# Minibinder substitutions against a Brumimicrobium PsbP-related protein

Target, a PsbP-related protein from Brumimicrobium: MKNLTFTLSFLFLTTFSFTQEWKTLDEENYLIEYPENWEVNTSGAMNTQVILFSPIVSKEDLFRENVNYIIQDLSEYKVNLDQYVEASEKQVETLVVNGKILESERLENKNGTYHKLIYTGTQGLFDLQFMQYFFVKDNIAYVLTFTCEIDQVESYQKTGERILNSFLLK

Starting minibinder: MEETEEERREREEEEFEEAEEEYKKELEKMKEELKNSGFSKEMVKIMYLALEDLVTSFYIYVR

In silico complex, binder last:
């Protein structure tokens, strides 16, 4: 009688995902986290508090995925979150070439109530997806936007969303 | 690699300046479009405040 010993070698495909290290931008009035290989711009360009850029991976890469953060003073008109979001959605529908809202959702996080808006559109040669978080507090709008080429969403969406979720109002 | 670090920074500064000019032009164009869109005056005022979010996201320069 032959004793067949089946050694069940589980092939541990240890897909050691390369762990992406994250950095913190810790500013006077806010905090945001980003992958260490992303670039940070705090120059105030285009009225932003910060722009975070994905790394340049080749000379042929004409679009960098990015996060921008803008604040808007609403005190003149006493605009609330609902009114700000309604205005933003109407702008997408009116002004964005091929504009289409994919998600519009009221949520809560550590900063309080916010609105999450996902929409697509065309800017020049780029077909883009935008993920926005809107916070309104004390007549100030705090707006974060992750911008991504549609064909790069699978590669960057989780990173972009993690950046947005890391945002902390101080 | 033929581009020095200083040449790269200078090129990036020029690209941001060009993006800033396009941003300003588009912002004014879109304000005029909203003014003529048939929305209420109150909605247009709120839309002007939110417009920078949209235009900035379109014109963040990537090269």
């Amino acid at each position: 009688m032959k004793n067949l010993t089946f050694t069940l070698s589980f092939l541990f495909l240890t897909t050691f995902s390369f762990t992406q290290e994250w950095k913190t931008l810790d500013e006077e009035n806010y905090l945001i986290e980003y992958p260490e290989n992303w670039e940070v711009n705090t120059s105030g360009a285009m009225n932003t508090q910060v722009i975070l850029f994905s790394p340049i991976v080749s000379k042929e890469d004409l679009f960098r995925e990015n996060v921008n953060y803008i604040i808007q003073d609403l005190s003149e008109y006493k605009v609330n979150l609902d009114q700000y979001v309604e205005a933003s959605e109407k702008q997408v529908e009116t002004l964005v070439v091929n504009g289409k809202i994919l998600e519009s959702e009221r949520l809560e996080n550590k900063n309080g109530t916010y609105h999450k808006l996902i929409y697509t559109g065309t800017q020049g040669l780029f077909d883009l997806q935008f993920m926005q978080y809107f916070f309104v507090k004390d007549n100030i709008a705090y707006v974060l936007t992750f911008t991504c080429e549609i064909d790069q969403v699978e590669s960057y969406q989780k990173t972009g969303e993690r950046i947005l979720n890391s945002f902390l109002l101080k | 690699m033929e581009e020095t670090e200083e040449e790269r920074r200078e090129r990036e500064e020029e690209e941001f300046e060009e993006a800033e000019e396009e941003y300003k032009k588009e912002l004014e164009k879109m304000k005029e479009e909203l003014k003529n869109s048939g929305f209420s005056k109150e909605m247009v005022k709120i839309m002007y405040l939110a417009l920078e979010d949209l235009v900035t996201s379109f014109y963040i320069y990537v090269r």

All structures and binding outcomes here are computed predictions, not measurements.

## Contacts along both binder helices

The p.Met30Tyr/p.Leu49Gln/p.Thr56Gln mutant seems to hurt predicted binding severely relative to the starting design, the initial parent. In helix 1, Tyr30 keeps methionine's contact with target Leu95. In helix 2, Gln49 loses the backbone hydrogen bond to target Gln72, and Gln56 no longer rests against target Met46 and Ile70. Reduced nonpolar packing may contribute.

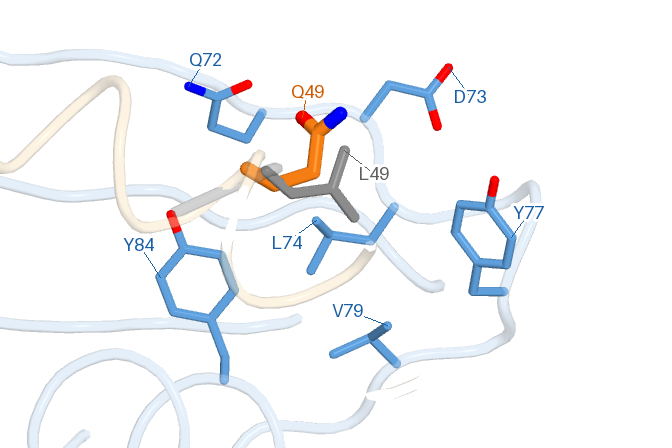
p.Leu49Gln near target Gln72 and Leu74, with the old side chain gray, the new one orange and target residues blue. In every panel, a dashed line is a polar contact in that particular model; only those that persist from model to model count as bonds in the text.

For p.Phe16Leu/p.Met30Tyr/p.Phe58Leu, the predicted verdict is favorable, and this mutant becomes the parent. Leu16 in helix 1 keeps target Phe53 but releases Ile51, while Leu58 in helix 2 keeps target Gln123 and Phe130 but releases Val96. Binder Ala19 now reaches target Met46, so the smaller leucines may let the helices settle better. Tyr30 also appears in the previous mutant, so it does not ensure a gain.

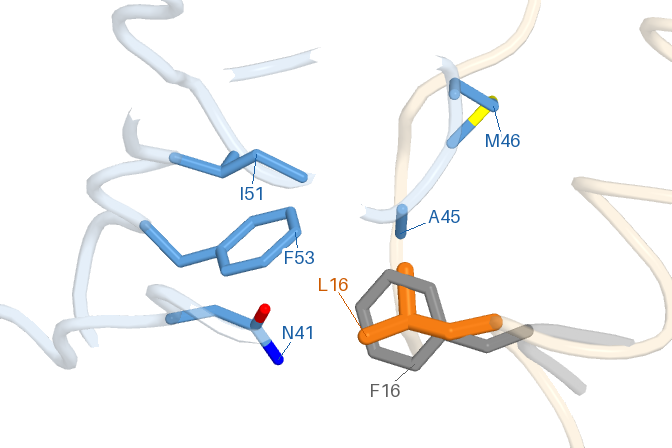
p.Phe16Leu beside target Ala45, Met46, Ile51 and Phe53.

Against the parent, p.Tyr23Ile/p.Tyr30Trp/p.Met43Leu loses on predicted binding. Ile23 and Trp30 retain their respective target partners, Met46 and Leu95. Met43 in helix 2 spans target Glu86, Ala87 and Lys90, whereas leucine meets only Ala87, suggesting that a long, flexible chain suits this helical surface.

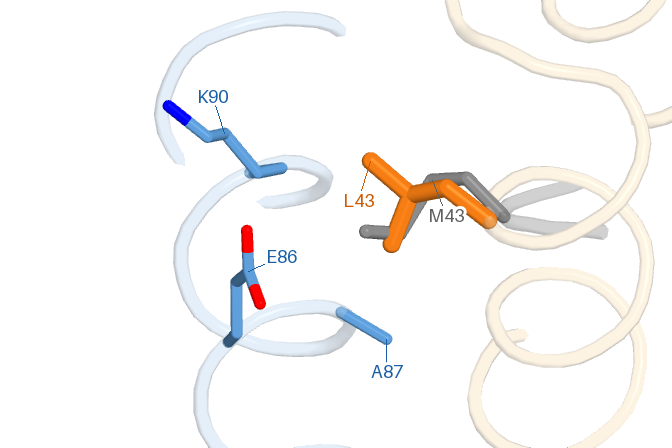
p.Met43Leu beside target Glu86, Ala87 and Lys90.

With p.Leu16Ile/p.Leu51Gln/p.Val62Asp, the binder is expected to bind far less tightly. In the parent, Leu16 and Val62, the latter in the C-terminal tail, touch target Phe53, and Leu51 in helix 2 lies against target Gln91. The mutant cannot be placed reliably on the target, so its contacts offer no explanation.

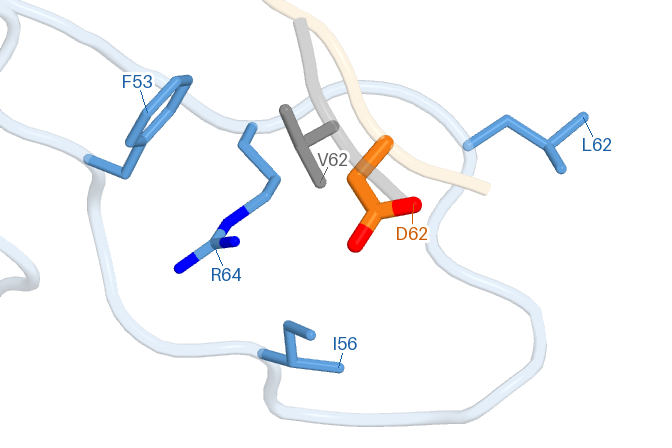
p.Val62Asp with target Phe53, Ile56, Leu62 and Arg64.

## Helix 2 and the connecting loop

The effect of p.Arg8Lys/p.Leu34Phe/p.Met47Leu is a large drop in predicted affinity. In helix 1, Lys8 loses arginine's salt bridge to target Glu39, and Phe34 only grazes target Leu95, which leucine contacts firmly. In helix 2, Leu47 holds target Gln91 but gives up Ala87 and Lys90, perhaps again for lack of methionine's reach.

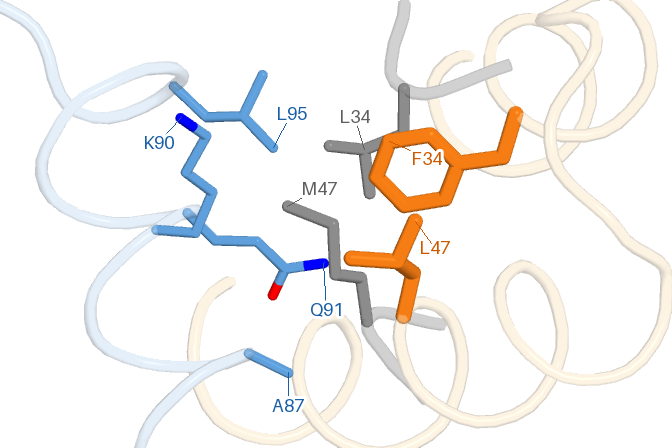
p.Met47Leu and p.Leu34Phe near target Ala87, Lys90, Gln91 and Leu95.

The p.Phe39Ser/p.Leu49Pro/p.Glu52Asp mutant appears to do serious harm to predicted binding. Ser39, in the loop between the helices, largely abandons phenylalanine's packing on target Lys90 and Thr94. Pro49 loses the backbone bond to target Gln72 and may distort helix 2. The shorter Asp52 still bonds to target Gln72 but no longer to Asn47.

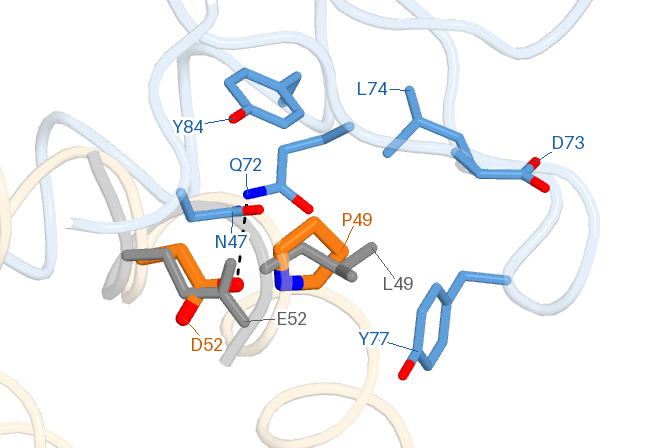
p.Leu49Pro and p.Glu52Asp near target Asn47, Gln72 and Tyr77.

For p.Leu49Gln/p.Leu51Val/p.Glu52Thr, the computed verdict is strongly unfavorable. Val51 preserves leucine's contacts with target Gln91. However, Gln49 again lacks the backbone bond to target Gln72, and Thr52 replaces glutamate's hydrogen bonds to target Asn47 and Gln72 with simple packing on Gln72, plausibly loosening the middle of helix 2.

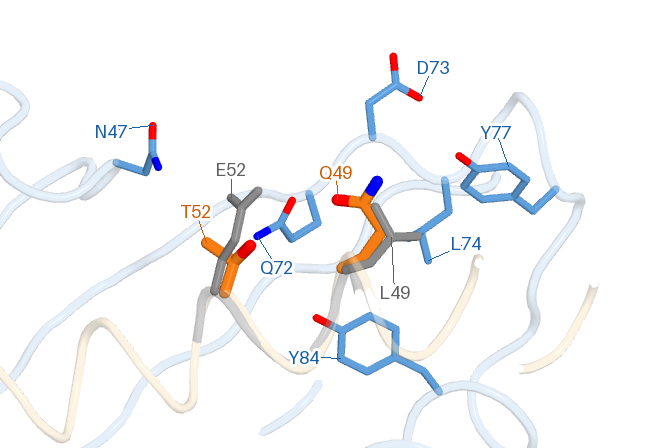
p.Leu49Gln and p.Glu52Thr near target Asn47, Gln72 and Leu74.

Compared with the parent, p.Phe39Leu/p.Lys45Met/p.Met47Arg is predicted to bind more weakly. Met45 retains lysine's contact with target Tyr77, and Arg47 preserves methionine's packing while adding a hydrogen bond to target Gln91. Leu39, however, makes no lasting contact, and binder Glu33 and Leu34 leave target Leu95. The Phe39 ring may help seat this end of the binder.

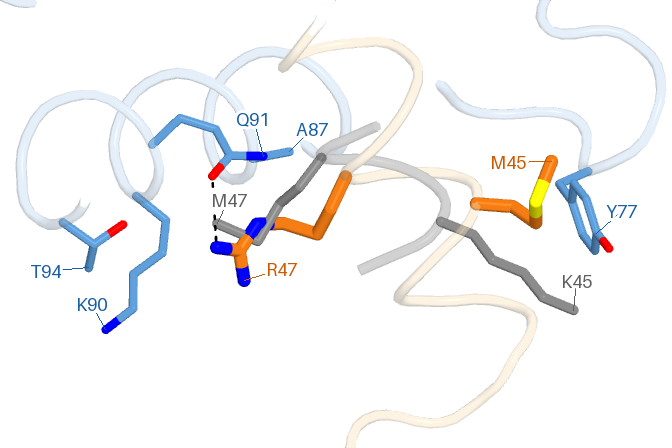
p.Met47Arg and p.Lys45Met near target Tyr77, Ala87, Lys90 and Gln91.

With p.Leu49Lys/p.Ala50Leu/p.Tyr59His, much looser binding is expected. Lys49 keeps the backbone bond to target Gln72, and Leu50 adds target Ala87 to alanine's partners, Tyr84 and Ser88. His59, late in helix 2, loses tyrosine's hydrogen bond to target Gln123. That loss or crowding at position 50 could outweigh the added packing.

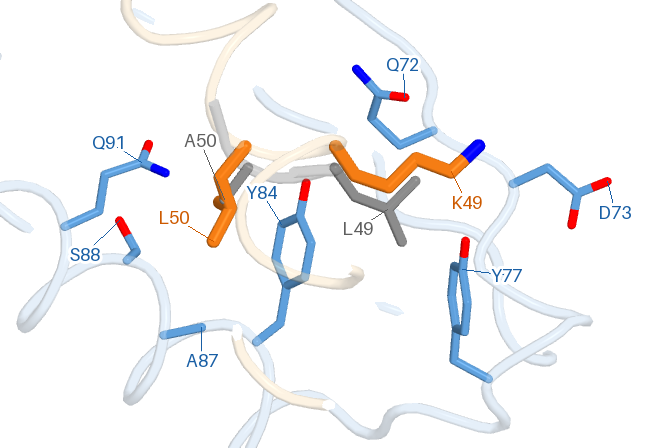
p.Leu49Lys and p.Ala50Leu near target Gln72, Tyr77, Tyr84 and Ala87.

## The helices and the C-terminal tail

The result of p.Tyr23Arg/p.Leu34Ile/p.Tyr61Lys is higher predicted affinity, and this mutant becomes the parent. Arg23 and Ile34 in helix 1 keep their respective contacts with target Met46 and Leu95, while Lys61 in the tail gives up tyrosine's packing on target Phe63 and Phe126. Binder Glu12 gains a hydrogen bond to target Asn41, but binder Glu52 and Asp53 lose theirs to target Gln72. These mixed changes do not clearly explain the gain.

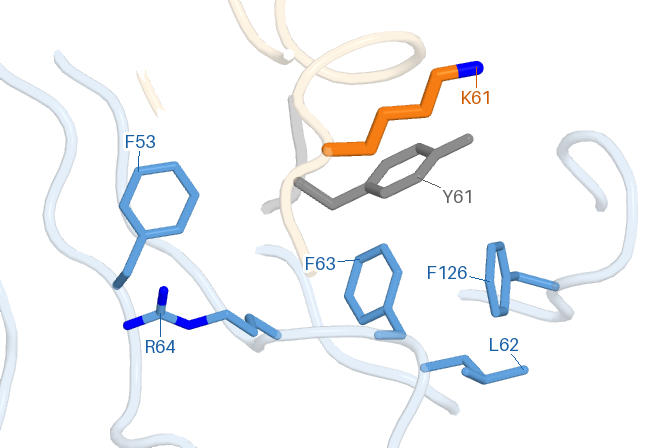
p.Tyr61Lys with target Phe63, Arg64 and Phe126.

The p.Phe39Tyr/p.Met47His/p.Leu49Trp mutant seems to leave predicted binding about unchanged and is not kept. Trp49 spreads well beyond leucine's footprint, reaching target Tyr77, Val79 and Tyr84, and His47 adds a hydrogen bond to target Gln91. Tyr39 only brushes target Lys90, however, and binder Glu33 and Ile34 leave target Leu95. Gains and losses may cancel.

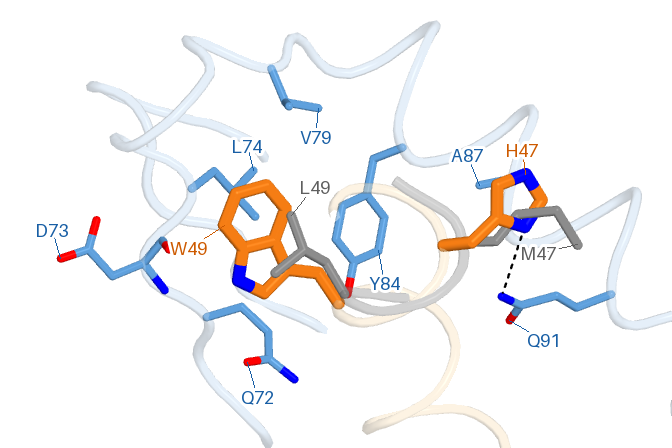
p.Leu49Trp and p.Met47His near target Gln72, Leu74, Tyr84 and Gln91.

For p.Ile46Tyr/p.Glu52Asn/p.Val62Asp, the predicted verdict is unfavorable. In helix 2, Tyr46 bonds to target Gln83 but loses Ala87, and Asn52 bonds to target Gln72. Asp62 forms a salt bridge with target Arg64 but gives up valine's contact with Phe53. The new polar interactions apparently fail to compensate for lost packing and hydrogen bonds elsewhere.

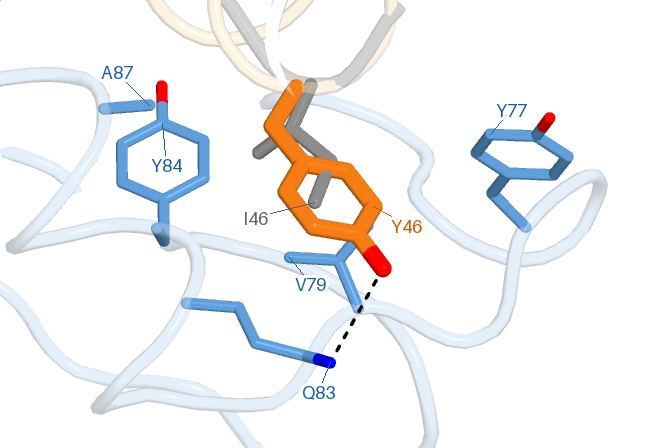
p.Ile46Tyr beside target Val79, Gln83 and Ala87.

Against the parent, p.Glu12Arg/p.Glu20Val/p.Ile60Thr falls short in modelled binding strength. In helix 1, Val20 stays on target Met46, and Arg12 replaces a like-charge approach to target Glu39 with a salt bridge. However, Arg12 sits near the positive target Arg64, and binder Arg8 loses its own bridge. The smaller, polar Thr60 in the tail keeps target Ile51 and Phe53 but releases Met46 and Asn68.

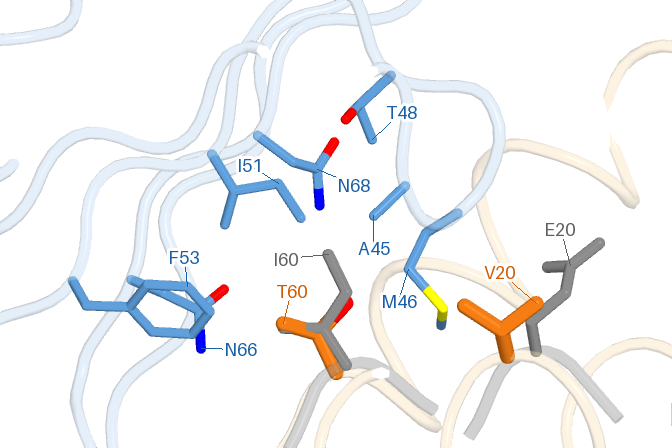
p.Ile60Thr and p.Glu20Val near target Met46, Ile51, Phe53 and Asn68.

With p.Ala19Val/p.Glu33His/p.Glu52Asn, the binder is expected to bind less tightly. Val19 and His33 in helix 1 retain their respective target partners, Met46 and Leu95. Asn52 scarcely reaches target Gln72, against which glutamate rests, and binder Glu12 loses its bond to target Asn41. These small changes leave the cause uncertain.

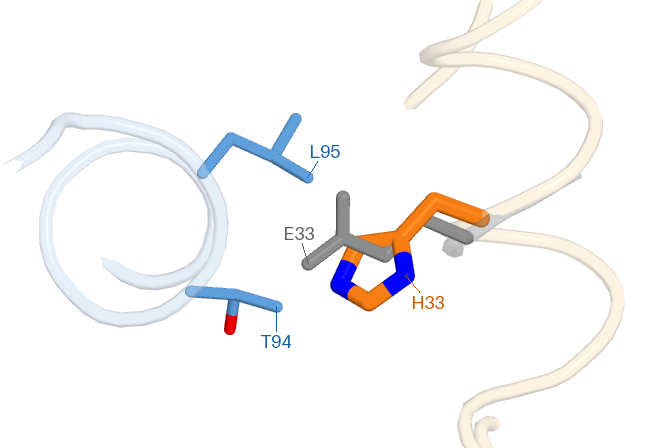
p.Glu33His beside target Thr94 and Leu95.

## Contacts with the target's strands

The effect of p.Leu51Met/p.Asp53Met/p.Ile60Phe is a steep fall in predicted affinity. Met51 loses most of leucine's contact with target Gln91. Met53, midway along helix 2, cannot reproduce aspartate's hydrogen bonds to target Tyr84 and Gln132, which may leave those polar groups unsatisfied. Phe60 shifts from target Met46, Ile51 and Asn68 toward Phe63 and Asn66.

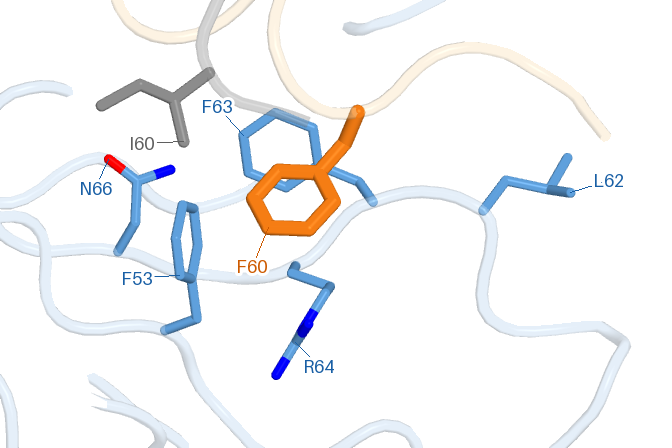
p.Ile60Phe near target Phe53, Phe63 and Asn66, with the old binder superposed on the new pose.

The p.Leu49Phe/p.Leu54Ile/p.Val62Asp mutant seems to hurt predicted binding greatly. Phe49 adds contacts with target Tyr77 and Tyr84, but Ile54 in helix 2 loses leucine's contact with target Val96, perhaps because it branches closer to the backbone. Asp62 again bridges to target Arg64 at the expense of Phe53.

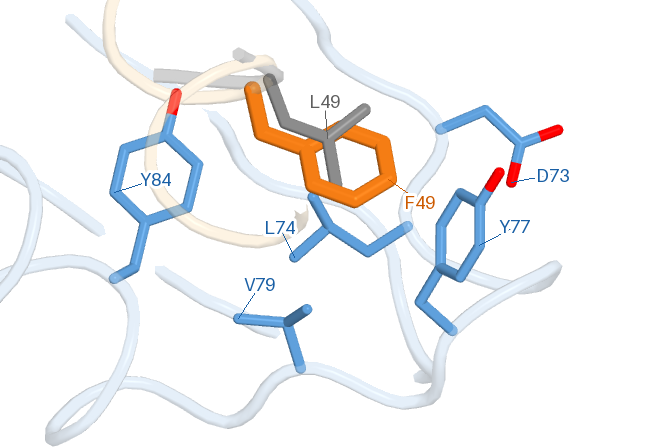
p.Leu49Phe near target Leu74, Tyr77 and Tyr84.

For p.Arg8Gln/p.Leu49Asn/p.Glu52Arg, the computed verdict is highly unfavorable. Asn49 and Arg52 keep the parent's partners, target Leu74 and Gln72, despite their different chemistry. Gln8 reduces the salt bridge with target Glu39 to a hydrogen bond and releases target Ile56. As with Lys8, losing that bridge may contribute.

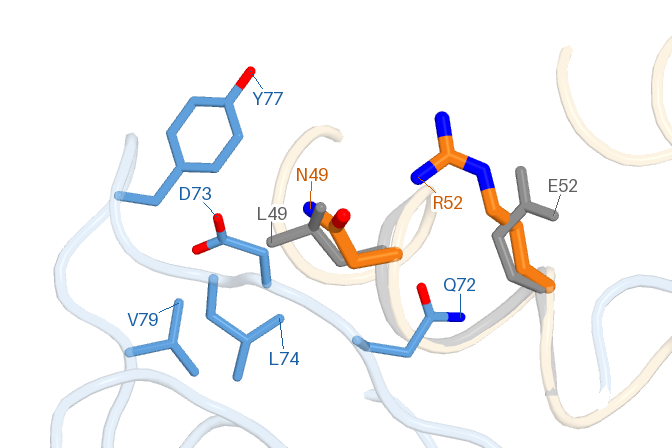
p.Leu49Asn and p.Glu52Arg near target Gln72 and Leu74.

Relative to the parent, p.Leu16Met/p.Ser57Arg/p.Ile60Leu is predicted to bind far more weakly. Met16 gains target Ile51 and Phe53, while Leu60 exchanges target Met46 for Asn66. Arg57 in helix 2 bonds to target Tyr119 but loses serine's hydrogen bonds to target Asn68 and Thr145. A bulky, charged group probably fits poorly against these strands.

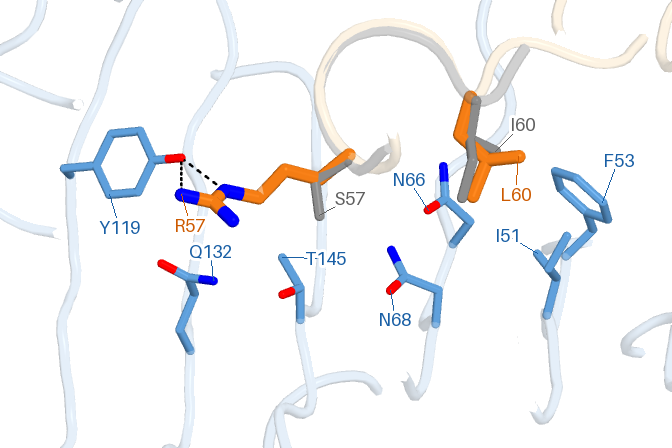
p.Ile60Leu and p.Ser57Arg near target Phe53, Asn68, Tyr119 and Thr145.

With p.Glu12Lys/p.Met43Val/p.Leu58Phe, binding is expected to be much weaker. Lys12, like Arg12, pairs with target Glu39 but approaches Arg64 and loses the bond to Asn41. Phe58 regains target Val96, yet the short Val43 forfeits nearly all of methionine's packing on target Glu86, Ala87 and Lys90.

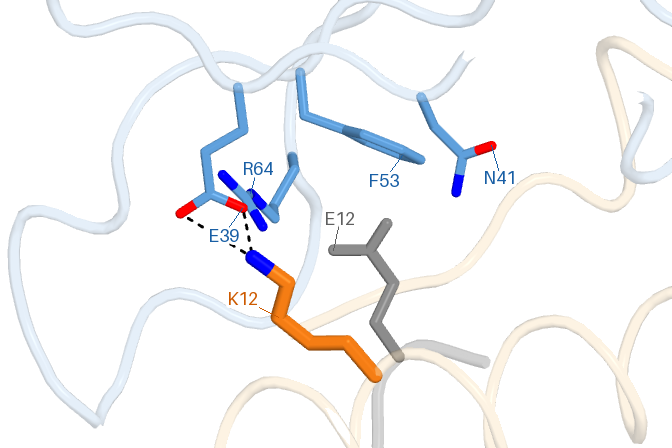
p.Glu12Lys near target Glu39, Asn41 and Arg64.

## The complete interface

The best design carries p.Phe16Leu/p.Tyr23Arg/p.Met30Tyr/p.Leu34Ile/p.Phe58Leu/p.Tyr61Lys. It is predicted to bind far better than the starting design, with a confidently modelled interface.

Final minibinder: MEETEEERREREEEELEEAEEERKKELEKYKEEIKNSGFSKEMVKIMYLALEDLVTSLYIKVR

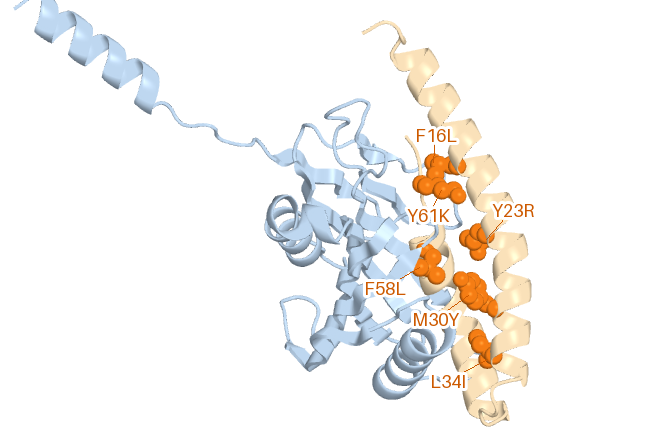
The final complex, with the target pale blue, the binder pale orange and side chains that differ from the start as orange spheres.

Because substitutions always occur together, single-position preferences are inferences. The predictions favor a helix 2 that carries most of the interface, with flexible Met43 and Met47 across target Ala87 and Lys90, Leu49 on target Leu74, and Leu54 reaching target Val96. Within this packing, they favor compact hydrogen-bonding side chains: Asp53 for target Tyr84 and Gln132, and Ser57 for target Asn68 and Thr145.

Around that core, the predictions favor Arg8 paired with target Glu39, Phe39 on target Lys90, Tyr59 bonded to target Gln123, and aliphatic Ile60 and Val62 on target Phe53. Leucine appears sufficient at binder positions 16 and 58. The predictions disfavor shorter side chains at binder positions 39 and 43, bulk at 50 and 57, positive charge at 12, and a salt bridge at 62 that costs nonpolar packing.